Designing an antibody Fv against a Sel1 repeat

The target is a Sel1 repeat from an endosymbiont of Ridgeia piscesae: MGGTVFGREAGWEQDYPKAMALWRLSAEVGVASSQFMLAEMYRLGQGVEVDRVEAYAWYRLALGNGYKLAGDSLVELARSITAEERHKDILRLQDYRRRYKAR

The starting Fv, numbered sequentially along each chain, is: VH: QVQLVQSGGEVKKPGASVKVSCKASGYTLTKGDISWVRQAPGQGLEWMGWIDPEDGYAKYAQKVQGRVSMTIDTHTSTANMELRSLRSDDTAVYYCAKETPTEEYENVDFGMDVWGQGTTVTVSS VL: DVVMTQSPLSLPVTLGQPASISCRSSQSLYNPILGNPLSWFQQRPGQSPRRLIYKASNRASGVPDRFSGSGSGTDFTLKISRVEAEDVGVYYCMQDNFSRTTFGGGTKVEIK

A model of the two together, with the target as the first chain:
């Protein structure tokens, strides 16, 4: 069983757009748990259309900031990824590392 | 220099609880897990669990699940491990260990790269 | 759970000679994010453990180059090219799969 839709930051499931906006603010300044939650929302389509490339990038940032829970999600995502998605994953991550890590 | 300094040794009776603290010196606990590892006399290392300082999420070893609580106080940079309902086979040296996450271009690394000095807990009748 | 098995349990060595310690996992440790997340620790008598090797083959900061790690999947080896008196202690391998950590049973290195 993977992680739950209502993970560690439960309490925002009924208002996904508001939850995403809040997690995005902290995720963009390097809060690893928020990066994980944002990635979960992209993986599950909560408040946003499913986007596995976005999910991958945010999971990688969370993991790089020491949030181990992102690791299992990344492994599962990597097992199901297409060759085209893999290429996009690399480019997206490089971009986000420049934007959010340099800050 | 990064150091983890643990609380002093304790002698407890069966059924009691013990709280071992682990204070970070030289940095603030903001990233990377604190792991707890114990070692009974003459035995090997046994992982007890880890806690993430950012949100307090913890994962515990199954053997101690239900008896252990791990917390972090970010204001004092102190991690705490409480073990309840002590038994004689909980006699051990208890270590905290800190991982400092490293993400090089192609790699992510985690590990227990900084260890506390250990806290001896003796449970005797 | 992943079981980590070390051999030998006790390794008497002569100063200046090489030593080799084996660690075997019950399932492959490889994953596409971490590679082979296998670490080696040294615990000198009366001291806390110290990390020597991470990701199977990378030496931790400040670790002498006489220590080297190798292996992948299920079979891993720690080598000491020339044993010194300060290398006496117990060596542990460890795996970390993002959720749970498992140590090997340890290998006691002694000068004979």
């Amino acid at each position: 069983m993977g992680g739950t839709v209502f993970g560690r930051e439960a309490g925002w499931e009924q208002d996904y757009p508001k939850a995403m906006a809040l997690w995005r603010l902290s995720a963009e300044v390097g809060v690893a748990s928020s990066q994980f939650m944002l990635a979960e929302m992209y993986r599950l389509g909560q408040g946003v259309e499913v986007d596995r490339v976005e999910a991958y990038a945010w999971y990688r940032l969370a993991l790089g900031n020491g949030y181990k829970l992102a690791g299992d999600s990344l492994v599962e995502l990597a097992r199901s990824i297409t060759a085209e998605e893999r290429h996009k994953d690399i480019l997206r991550l490089q971009d986000y590392r420049r934007r959010y890590k340099a800050r | 220099q990064v150091q983890l300094v643990q609380s002093g040794g304790e002698v407890k009776k069966p059924g009691a609880s013990v709280k071992v603290s682990c204070k970070a010196s030289g940095y603030t606990l903001t990233k990377g897990d604190i792991s707890w590892v114990r070692q009974a006399p003459g035995q090997g290392l046994e992982w007890m669990g880890w806690i993430d300082p950012e949100d307090g999420y913890a994962k515990y070893a199954q053997k101690v699940q239900g008896r252990v609580s791990m917390t972090i106080d970010t204001h004092t940079s102190t991690a705490n491990m409480e073990l309840r309902s002590l038994r004689s086979d909980d006699t051990a040296v208890y270590y905290c260990a800190k991982e400092t996450p490293t993400e090089e271009y192609e790699n992510v690394d985690f590990g227990m790269d900084v260890w506390g000095q250990g806290t001896t807990v003796t449970v005797s009748s | 759970d992943v079981v980590m098995t070390q051999s030998p349990l006790s390794l008497p060595v002569t100063l200046g000679q090489p030593a080799s310690i084996s660690c075997r996992s019950s399932q492959s440790l490889y994953n596409p994010i971490l590679g082979n997340p296998l670490s080696w620790f040294q615990q000198r008598p009366g001291q806390s453990p110290r990390r020597l090797i991470y990701k199977a083959s990378n030496r931790a900061s400040g670790v002498p180059d006489r220590f080297s790690g190798s292996g992948s999947g299920t079979d891993f080896t720690l080598k000491i090219s020339r044993v010194e008196a300060e290398d006496v202690g117990v060596y542990y391998c460890m795996q970390d799969n993002f959720s749970r950590t498992t140590f090997g049973g340890g290998t006691k290195v002694e000068i004979k």

Every structure here is a model, and every binding outcome is predicted from a modelled interface rather than measured.

Problem: Does replacing heavy-chain Pro101 with Thr leave predicted binding unchanged?

Solution: No, predicted binding goes down. In the parent, the best design so far, this CDR-H3 proline rests against target Asn65 and Gly66. Small, polar threonine may pack less well there, but the variant cannot be placed reliably enough to tell. The parent stays.

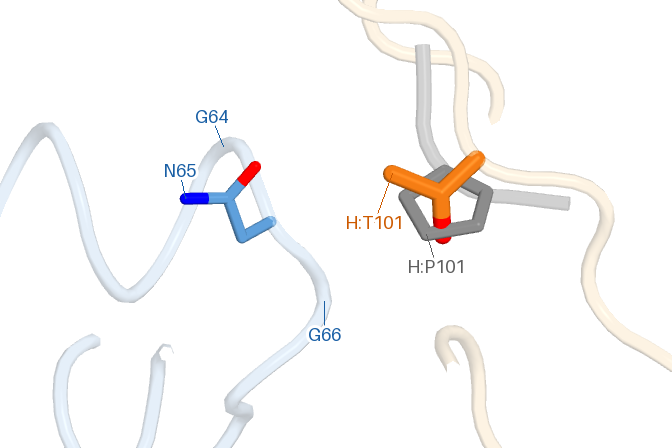
Heavy-chain Pro101 to Thr near target Gly64, Asn65 and Gly66, with the old side chain gray, the new one orange and the target blue. The close-ups each come from a single predicted structure, whose polar contacts are dashed; the description keeps to bonds found in a majority of the models.

Problem: Would heavy-chain Lys31 to Asn and Gly32 to Leu strengthen the modelled grip?

Solution: No, they weaken it. In the parent's CDR-H1, Lys31 hydrogen-bonds to target Asn65, and Gly32 grazes target Asn65 and Gly66. Asparagine may fall short, or leucine may crowd the loop, but the variant's position is uncertain. Neither is kept.

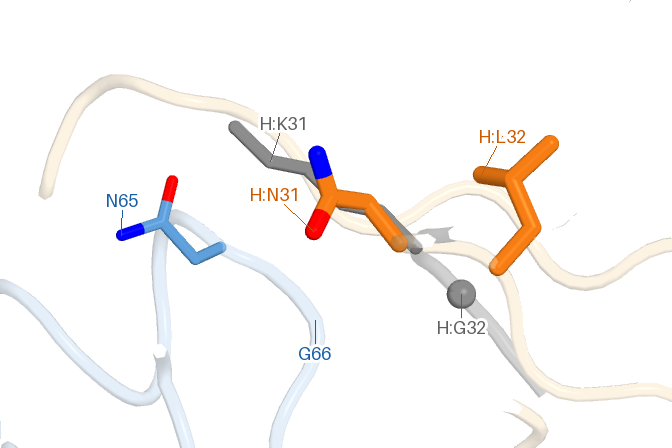
Heavy-chain Lys31 to Asn and Gly32 to Leu beside target Asn65 and Gly66.

Problem: Is predicted complex formation favoured or disfavoured by heavy-chain Asp55 to Tyr and Tyr57 to Arg?

Solution: Disfavoured. In CDR-H2, Asp55 hydrogen-bonds to target Tyr67 and touches Ser33, while Tyr57 covers target Leu69. The variant has no dependable pose, though removing an acceptor and putting a charge beside leucine could both hurt. The parent stays.

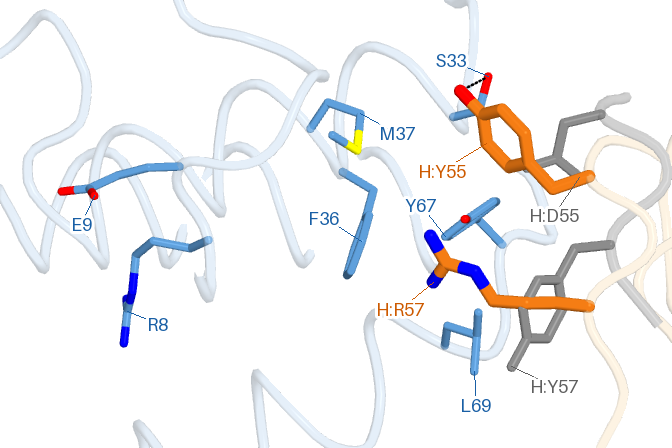
Heavy-chain Asp55 to Tyr and Tyr57 to Arg near target Ser33, Tyr67 and Leu69.

Problem: Do heavy-chain Val108 to Ser and light-chain Phe98 to Val leave predicted binding unchanged?

Solution: No, it falls. Both original residues lie against target Leu63, and Phe98, in CDR-L3, also covers target Gly71. Smaller side chains probably bury less of this nonpolar patch, though the model settles on no clear arrangement. Both are dropped.

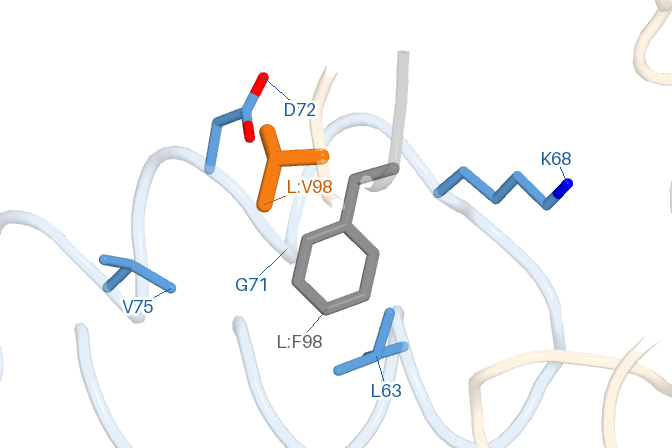
Light-chain Phe98 to Val near target Leu63, Gly71 and Val75.

Problem: Would heavy-chain Gly32 to Ile and light-chain Pro32 to Val strengthen the modelled grip?

Solution: No, it weakens. The glycine only brushes target Asn65 and Gly66, and the proline only brushes target Ala78. The variant's placement is unreliable, and such faint contacts explain little; both residues may help shape their loops. The parent stays.

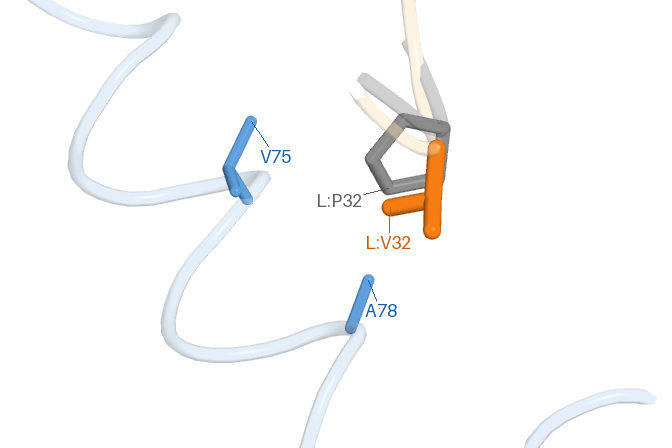
Light-chain Pro32 to Val near target Val75 and Ala78.

Problem: Is predicted complex formation favoured or disfavoured by heavy-chain Asp33 to Tyr and Asp52 to Gln?

Solution: Strongly favoured. Asp33 forms a salt bridge with target Lys68. Tyr33 gives that up, but lies along target Gly66, Tyr67 and Lys68 and hydrogen-bonds to the backbone of Leu63 and Tyr67. Gln52 keeps the aspartate's contact with target Tyr67 and adds hydrogen bonds to the backbone of Lys68 and Leu69.

This stretch of the target seems to suit a broad ring and a longer amide that can both donate and accept hydrogen bonds. The credit cannot be divided, and both replacements enter the new parent.

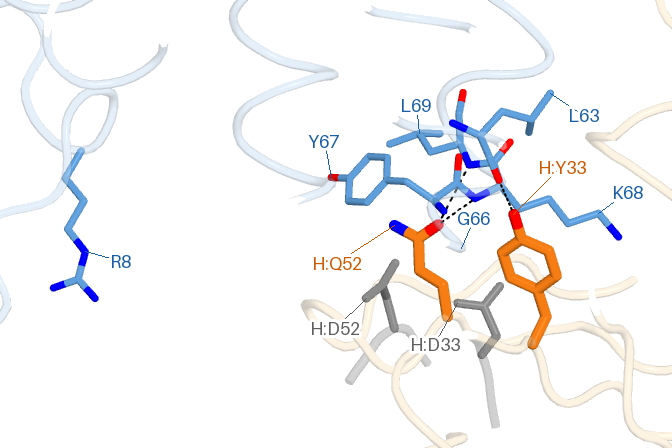
Heavy-chain Asp33 to Tyr and Asp52 to Gln around target Leu63 and Gly66 to Leu69.

Problem: Do heavy-chain Tyr33 to Leu and Gln52 to Asp leave predicted binding unchanged?

Solution: No, it drops sharply, and the variant finds no convincing pose. Leucine lacks the flat face that Tyr33 lays along target Gly66 to Lys68, and the shorter aspartate probably misses the backbone bonds Gln52 makes to target Lys68 and Leu69. The parent stays.

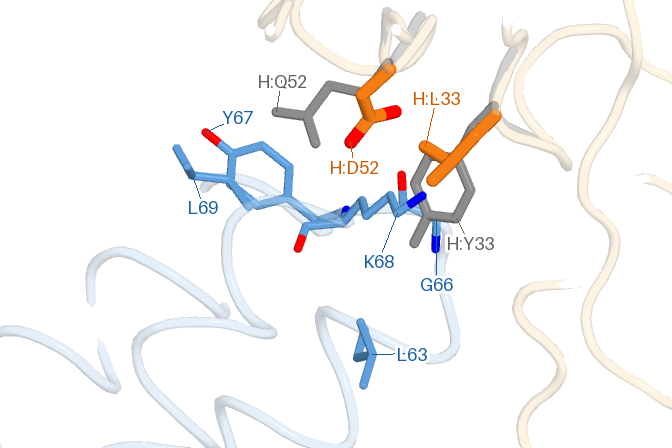
Heavy-chain Tyr33 to Leu and Gln52 to Asp around target Leu63 and Gly66 to Leu69.

Problem: Would heavy-chain Pro101 to Tyr strengthen the modelled grip?

Solution: Yes, it does. In this parent the proline touches target Gly64, whereas tyrosine reaches target Leu63. Heavy-chain Phe110 loses its own contact with Leu63, so the new ring appears to take over covering that hydrophobic side chain. Tyr101 is carried forward.

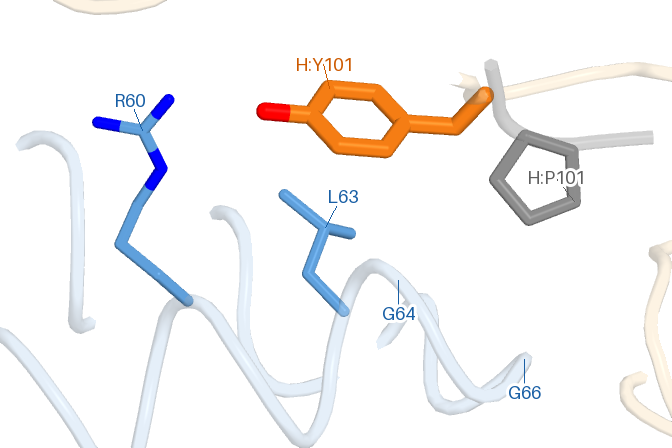
Heavy-chain Pro101 to Tyr near target Arg60, Leu63 and Gly64.

Problem: Is predicted complex formation favoured or disfavoured by heavy-chain Tyr101 to Trp and light-chain Asp96 to Phe?

Solution: Disfavoured. Tryptophan still meets target Leu63, but Phe96 makes no lasting contact where Asp96 had a salt bridge with target Lys68. Another bridge, from heavy-chain Lys59 to target Asp72, also disappears. The lost charge pairs are the likelier cause, though tryptophan is not tested alone. Neither is kept.

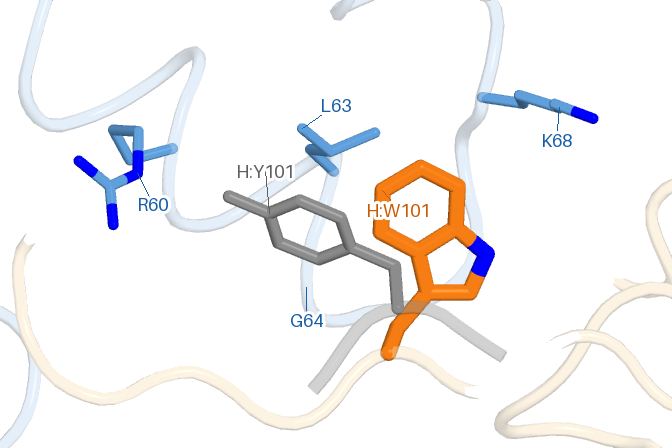
Heavy-chain Tyr101 to Trp near target Arg60, Leu63 and Gly64.

Problem: Do heavy-chain Tyr57 to Leu and Phe110 to Ile leave predicted binding unchanged?

Solution: Yes, roughly unchanged. Leu57 covers target Leu69 as the tyrosine does, suggesting that nonpolar surface suffices there. Ile110 only skims target Lys68, which Phe110 presses against, but heavy-chain Tyr33 gains a hydrogen bond to that lysine's backbone, perhaps compensating. The parent stays.

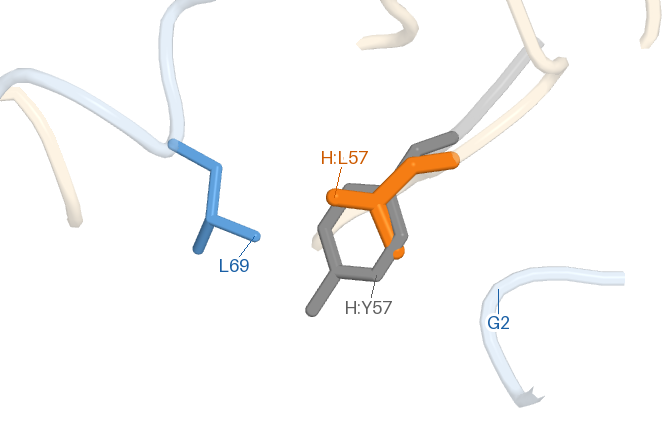
Heavy-chain Tyr57 to Leu beside target Leu69.

Problem: Would heavy-chain Tyr33 to Phe and Tyr105 to Gly strengthen the modelled grip?

Solution: Yes, it strengthens. Phe33 keeps the packing along target Gly66, Tyr67 and Lys68 while losing the hydrogen bond to the Leu63 backbone, so the ring seems to matter more than the hydroxyl. Position 105, in CDR-H3, makes no persistent contact before or after. The contacts do not explain the gain, and both replacements are carried forward.

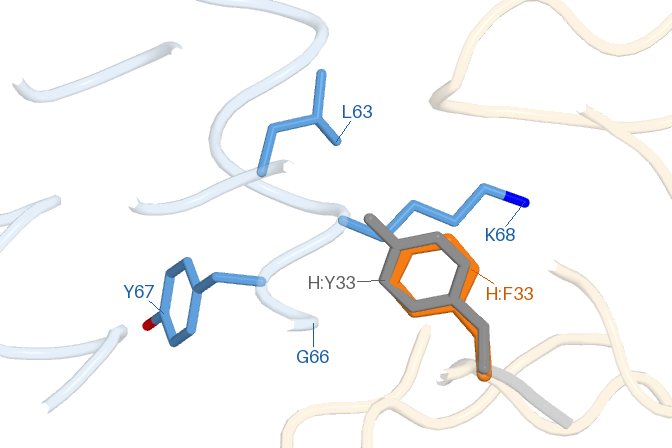
Heavy-chain Tyr33 to Phe near target Leu63, Gly66, Tyr67 and Lys68.

Problem: Is predicted complex formation favoured or disfavoured by light-chain Asp96 to Arg?

Solution: Disfavoured. The salt bridge with target Lys68 gives way to a positive charge close to that lysine, which probably repels it. Heavy-chain Glu106 gains a bridge to target Arg86, but heavy-chain Lys31 and Glu54 each lose a hydrogen bond. Asp96 stays.

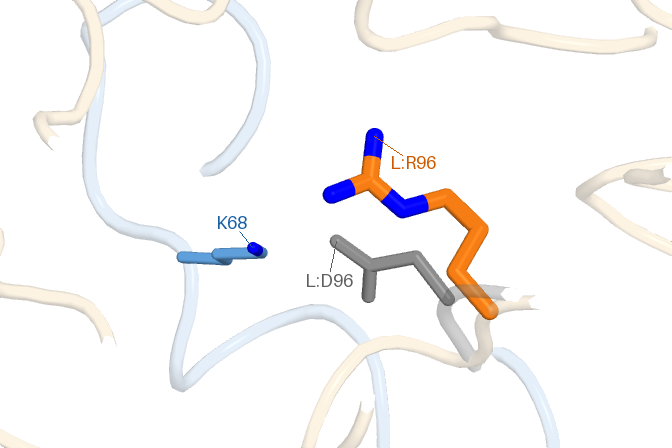
Light-chain Asp96 to Arg beside target Lys68.

Problem: Do heavy-chain Asp55 to Gly and light-chain Asn31 to Thr leave predicted binding unchanged?

Solution: No, it falls steeply. Glycine has no side chain to replace the packing and hydrogen bond of Asp55 with target Tyr67. In CDR-L1, Thr31 hardly reaches target Val75, which Asn31 sits against. Contacts thin at two separate sites, and either could be responsible. Both are dropped.

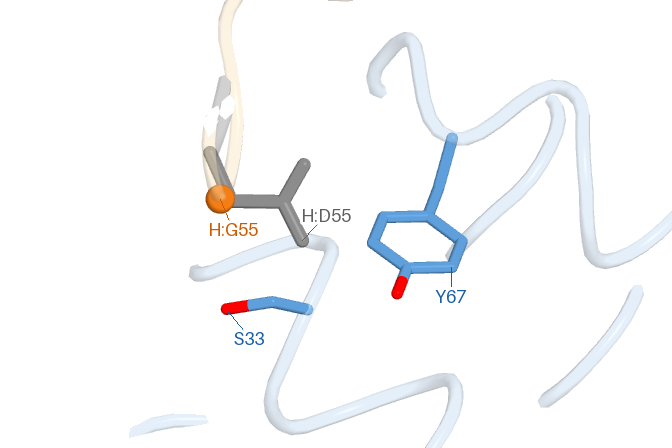
Heavy-chain Asp55 to Gly near target Ser33 and Tyr67.

Problem: Would light-chain Pro32 to Ile strengthen the modelled grip?

Solution: No, it weakens the grip. Proline now fits against target Ala78 and Arg79, while isoleucine only grazes target Ala78, Ile81 and Arg86. Neighbouring light-chain Ile33 also loses target Val75, suggesting that proline's rigid ring holds CDR-L1 against this helix. Pro32 stays.

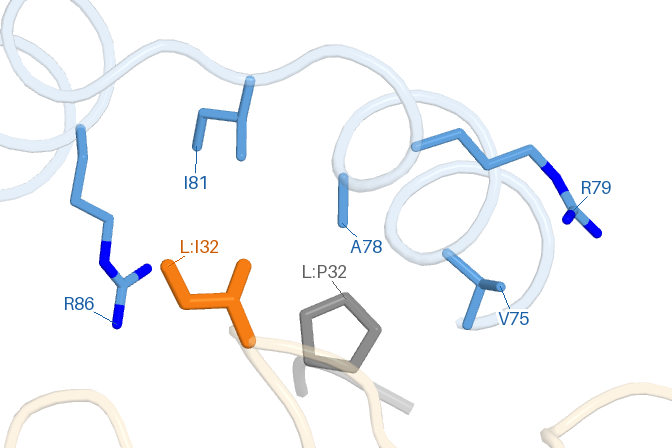
Light-chain Pro32 to Ile near target Ala78, Arg79, Ile81 and Arg86.

Problem: Is predicted complex formation favoured or disfavoured by light-chain Asn31 to Leu and Ile33 to Ser?

Solution: Strongly disfavoured. Asn31 touches target Val75, and Ile33 fills a nonpolar patch of target Leu74, Val75 and Ala78. In the variant the binder shifts, leaving Leu31 loosely near target Leu74 and Ala78, and Ser33 brushing target Arg60, Ile90 and Leu93. Losing a hydrophobic anchor is a plausible cause, though the replacements are not separated. The parent stays.

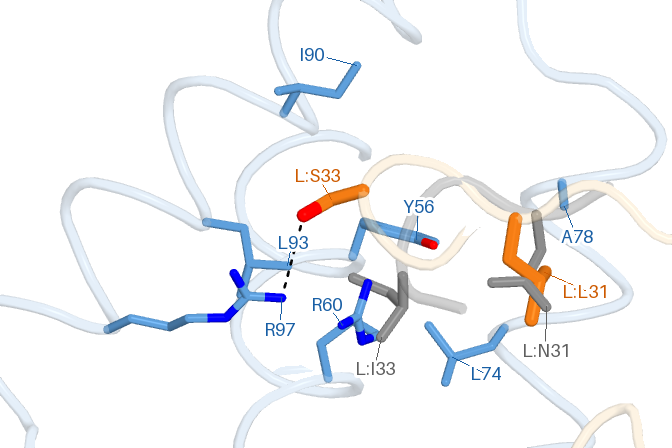
Light-chain Asn31 to Leu and Ile33 to Ser near target Arg60, Leu74, Ala78, Ile90 and Leu93.

Problem: Do heavy-chain Phe33 to Tyr and Glu99 to Asp leave predicted binding unchanged?

Solution: No, it goes down. Tyr33 keeps the ring's packing and regains its hydrogen bond to the backbone of target Leu63, while Asp99 keeps the salt bridge with target Lys68. Yet heavy-chain Lys31 loses its bond to target Asn65, and heavy-chain Phe110 leaves Lys68. The shorter acid or the hydroxyl may nudge the fit. Neither is kept.

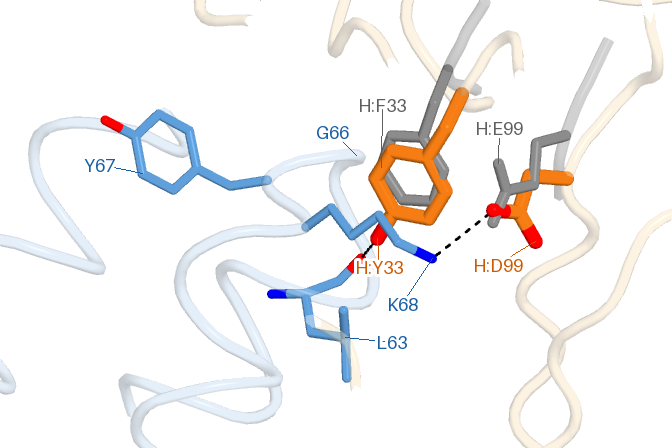
Heavy-chain Phe33 to Tyr and Glu99 to Asp near target Leu63, Gly66, Tyr67 and Lys68.

Problem: Would heavy-chain Phe33 to Gln and light-chain Phe98 to Trp strengthen the modelled grip?

Solution: No, it loosens. Gln33 hydrogen-bonds to the backbone of target Gly66, but of the ring's packing on Gly66, Tyr67 and Lys68 it retains only the last. Trp98 adds target Leu74 to the phenylalanine's Leu63, Gly71 and Val75. Heavy-chain Lys31 and Gln52 each lose a hydrogen bond, which may add to the cost. The parent stays.

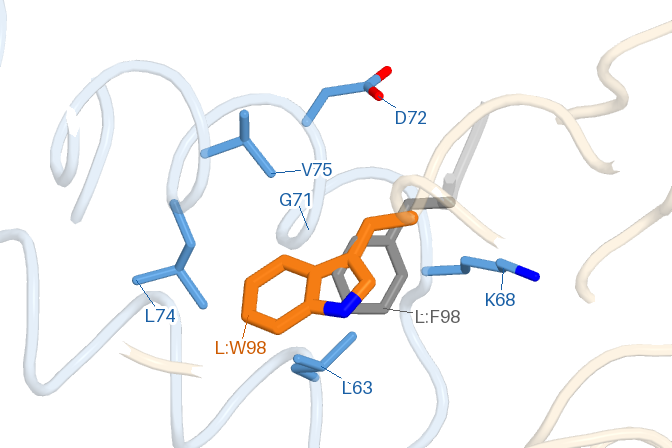
Light-chain Phe98 to Trp near target Leu63, Gly71, Leu74 and Val75.

Problem: Is predicted complex formation favoured or disfavoured by light-chain Phe98 to Trp alone?

Solution: Disfavoured. The larger ring keeps target Leu63 and Gly71 but trades Val75 for Leu74. Light-chain Asn31 also loses target Val75, and heavy-chain Phe33 loses target Tyr67. Despite some new contacts elsewhere, the extra bulk seems to unsettle the fit. Phe98 stays.

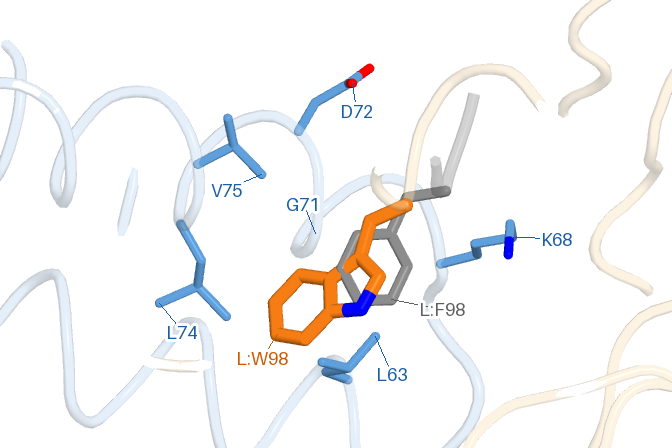
Light-chain Phe98 to Trp on its own, near target Leu63, Gly71, Leu74 and Val75.

The best design carries heavy-chain Phe33, Gln52, Tyr101 and Gly105 with the original light chain. It is predicted to bind far better than the start, with moderate confidence in the modelled interface: VH: QVQLVQSGGEVKKPGASVKVSCKASGYTLTKGFISWVRQAPGQGLEWMGWIQPEDGYAKYAQKVQGRVSMTIDTHTSTANMELRSLRSDDTAVYYCAKETYTEEGENVDFGMDVWGQGTTVTVSS VL: DVVMTQSPLSLPVTLGQPASISCRSSQSLYNPILGNPLSWFQQRPGQSPRRLIYKASNRASGVPDRFSGSGSGTDFTLKISRVEAEDVGVYYCMQDNFSRTTFGGGTKVEIK

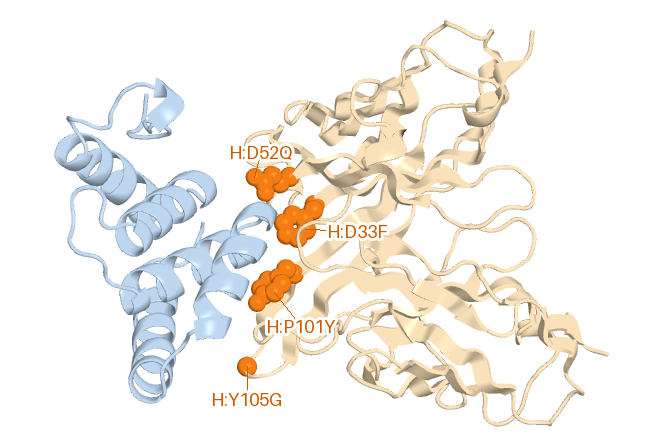
The final complex, with the target pale blue, the binder pale orange and the side chains that differ from the start as orange spheres.

The predictions favour a binder built around target Gly66 to Leu69, with an aromatic ring at heavy-chain 33, glutamine at heavy-chain 52 to bond with the backbone, and heavy-chain Asp55 meeting target Tyr67. Target Lys68 takes acids at light-chain 96 and heavy-chain 99. Further salt bridges join heavy-chain Glu103 to target Arg60 and Arg97, and heavy-chain Lys59 to target Asp72, though neither residue is varied.

On the target's helices, the predictions favour well-fitted hydrophobic cover: heavy-chain Tyr101 and light-chain Phe98 over Leu63, and light-chain Pro32 and Ile33 along Leu74 to Arg79. They argue against a positive charge beside target Lys68, tryptophan at light-chain 98 and isoleucine in place of light-chain Pro32. On the evidence of paired replacements, they also disfavour shrinking the side chains that meet target Tyr67 and Val75.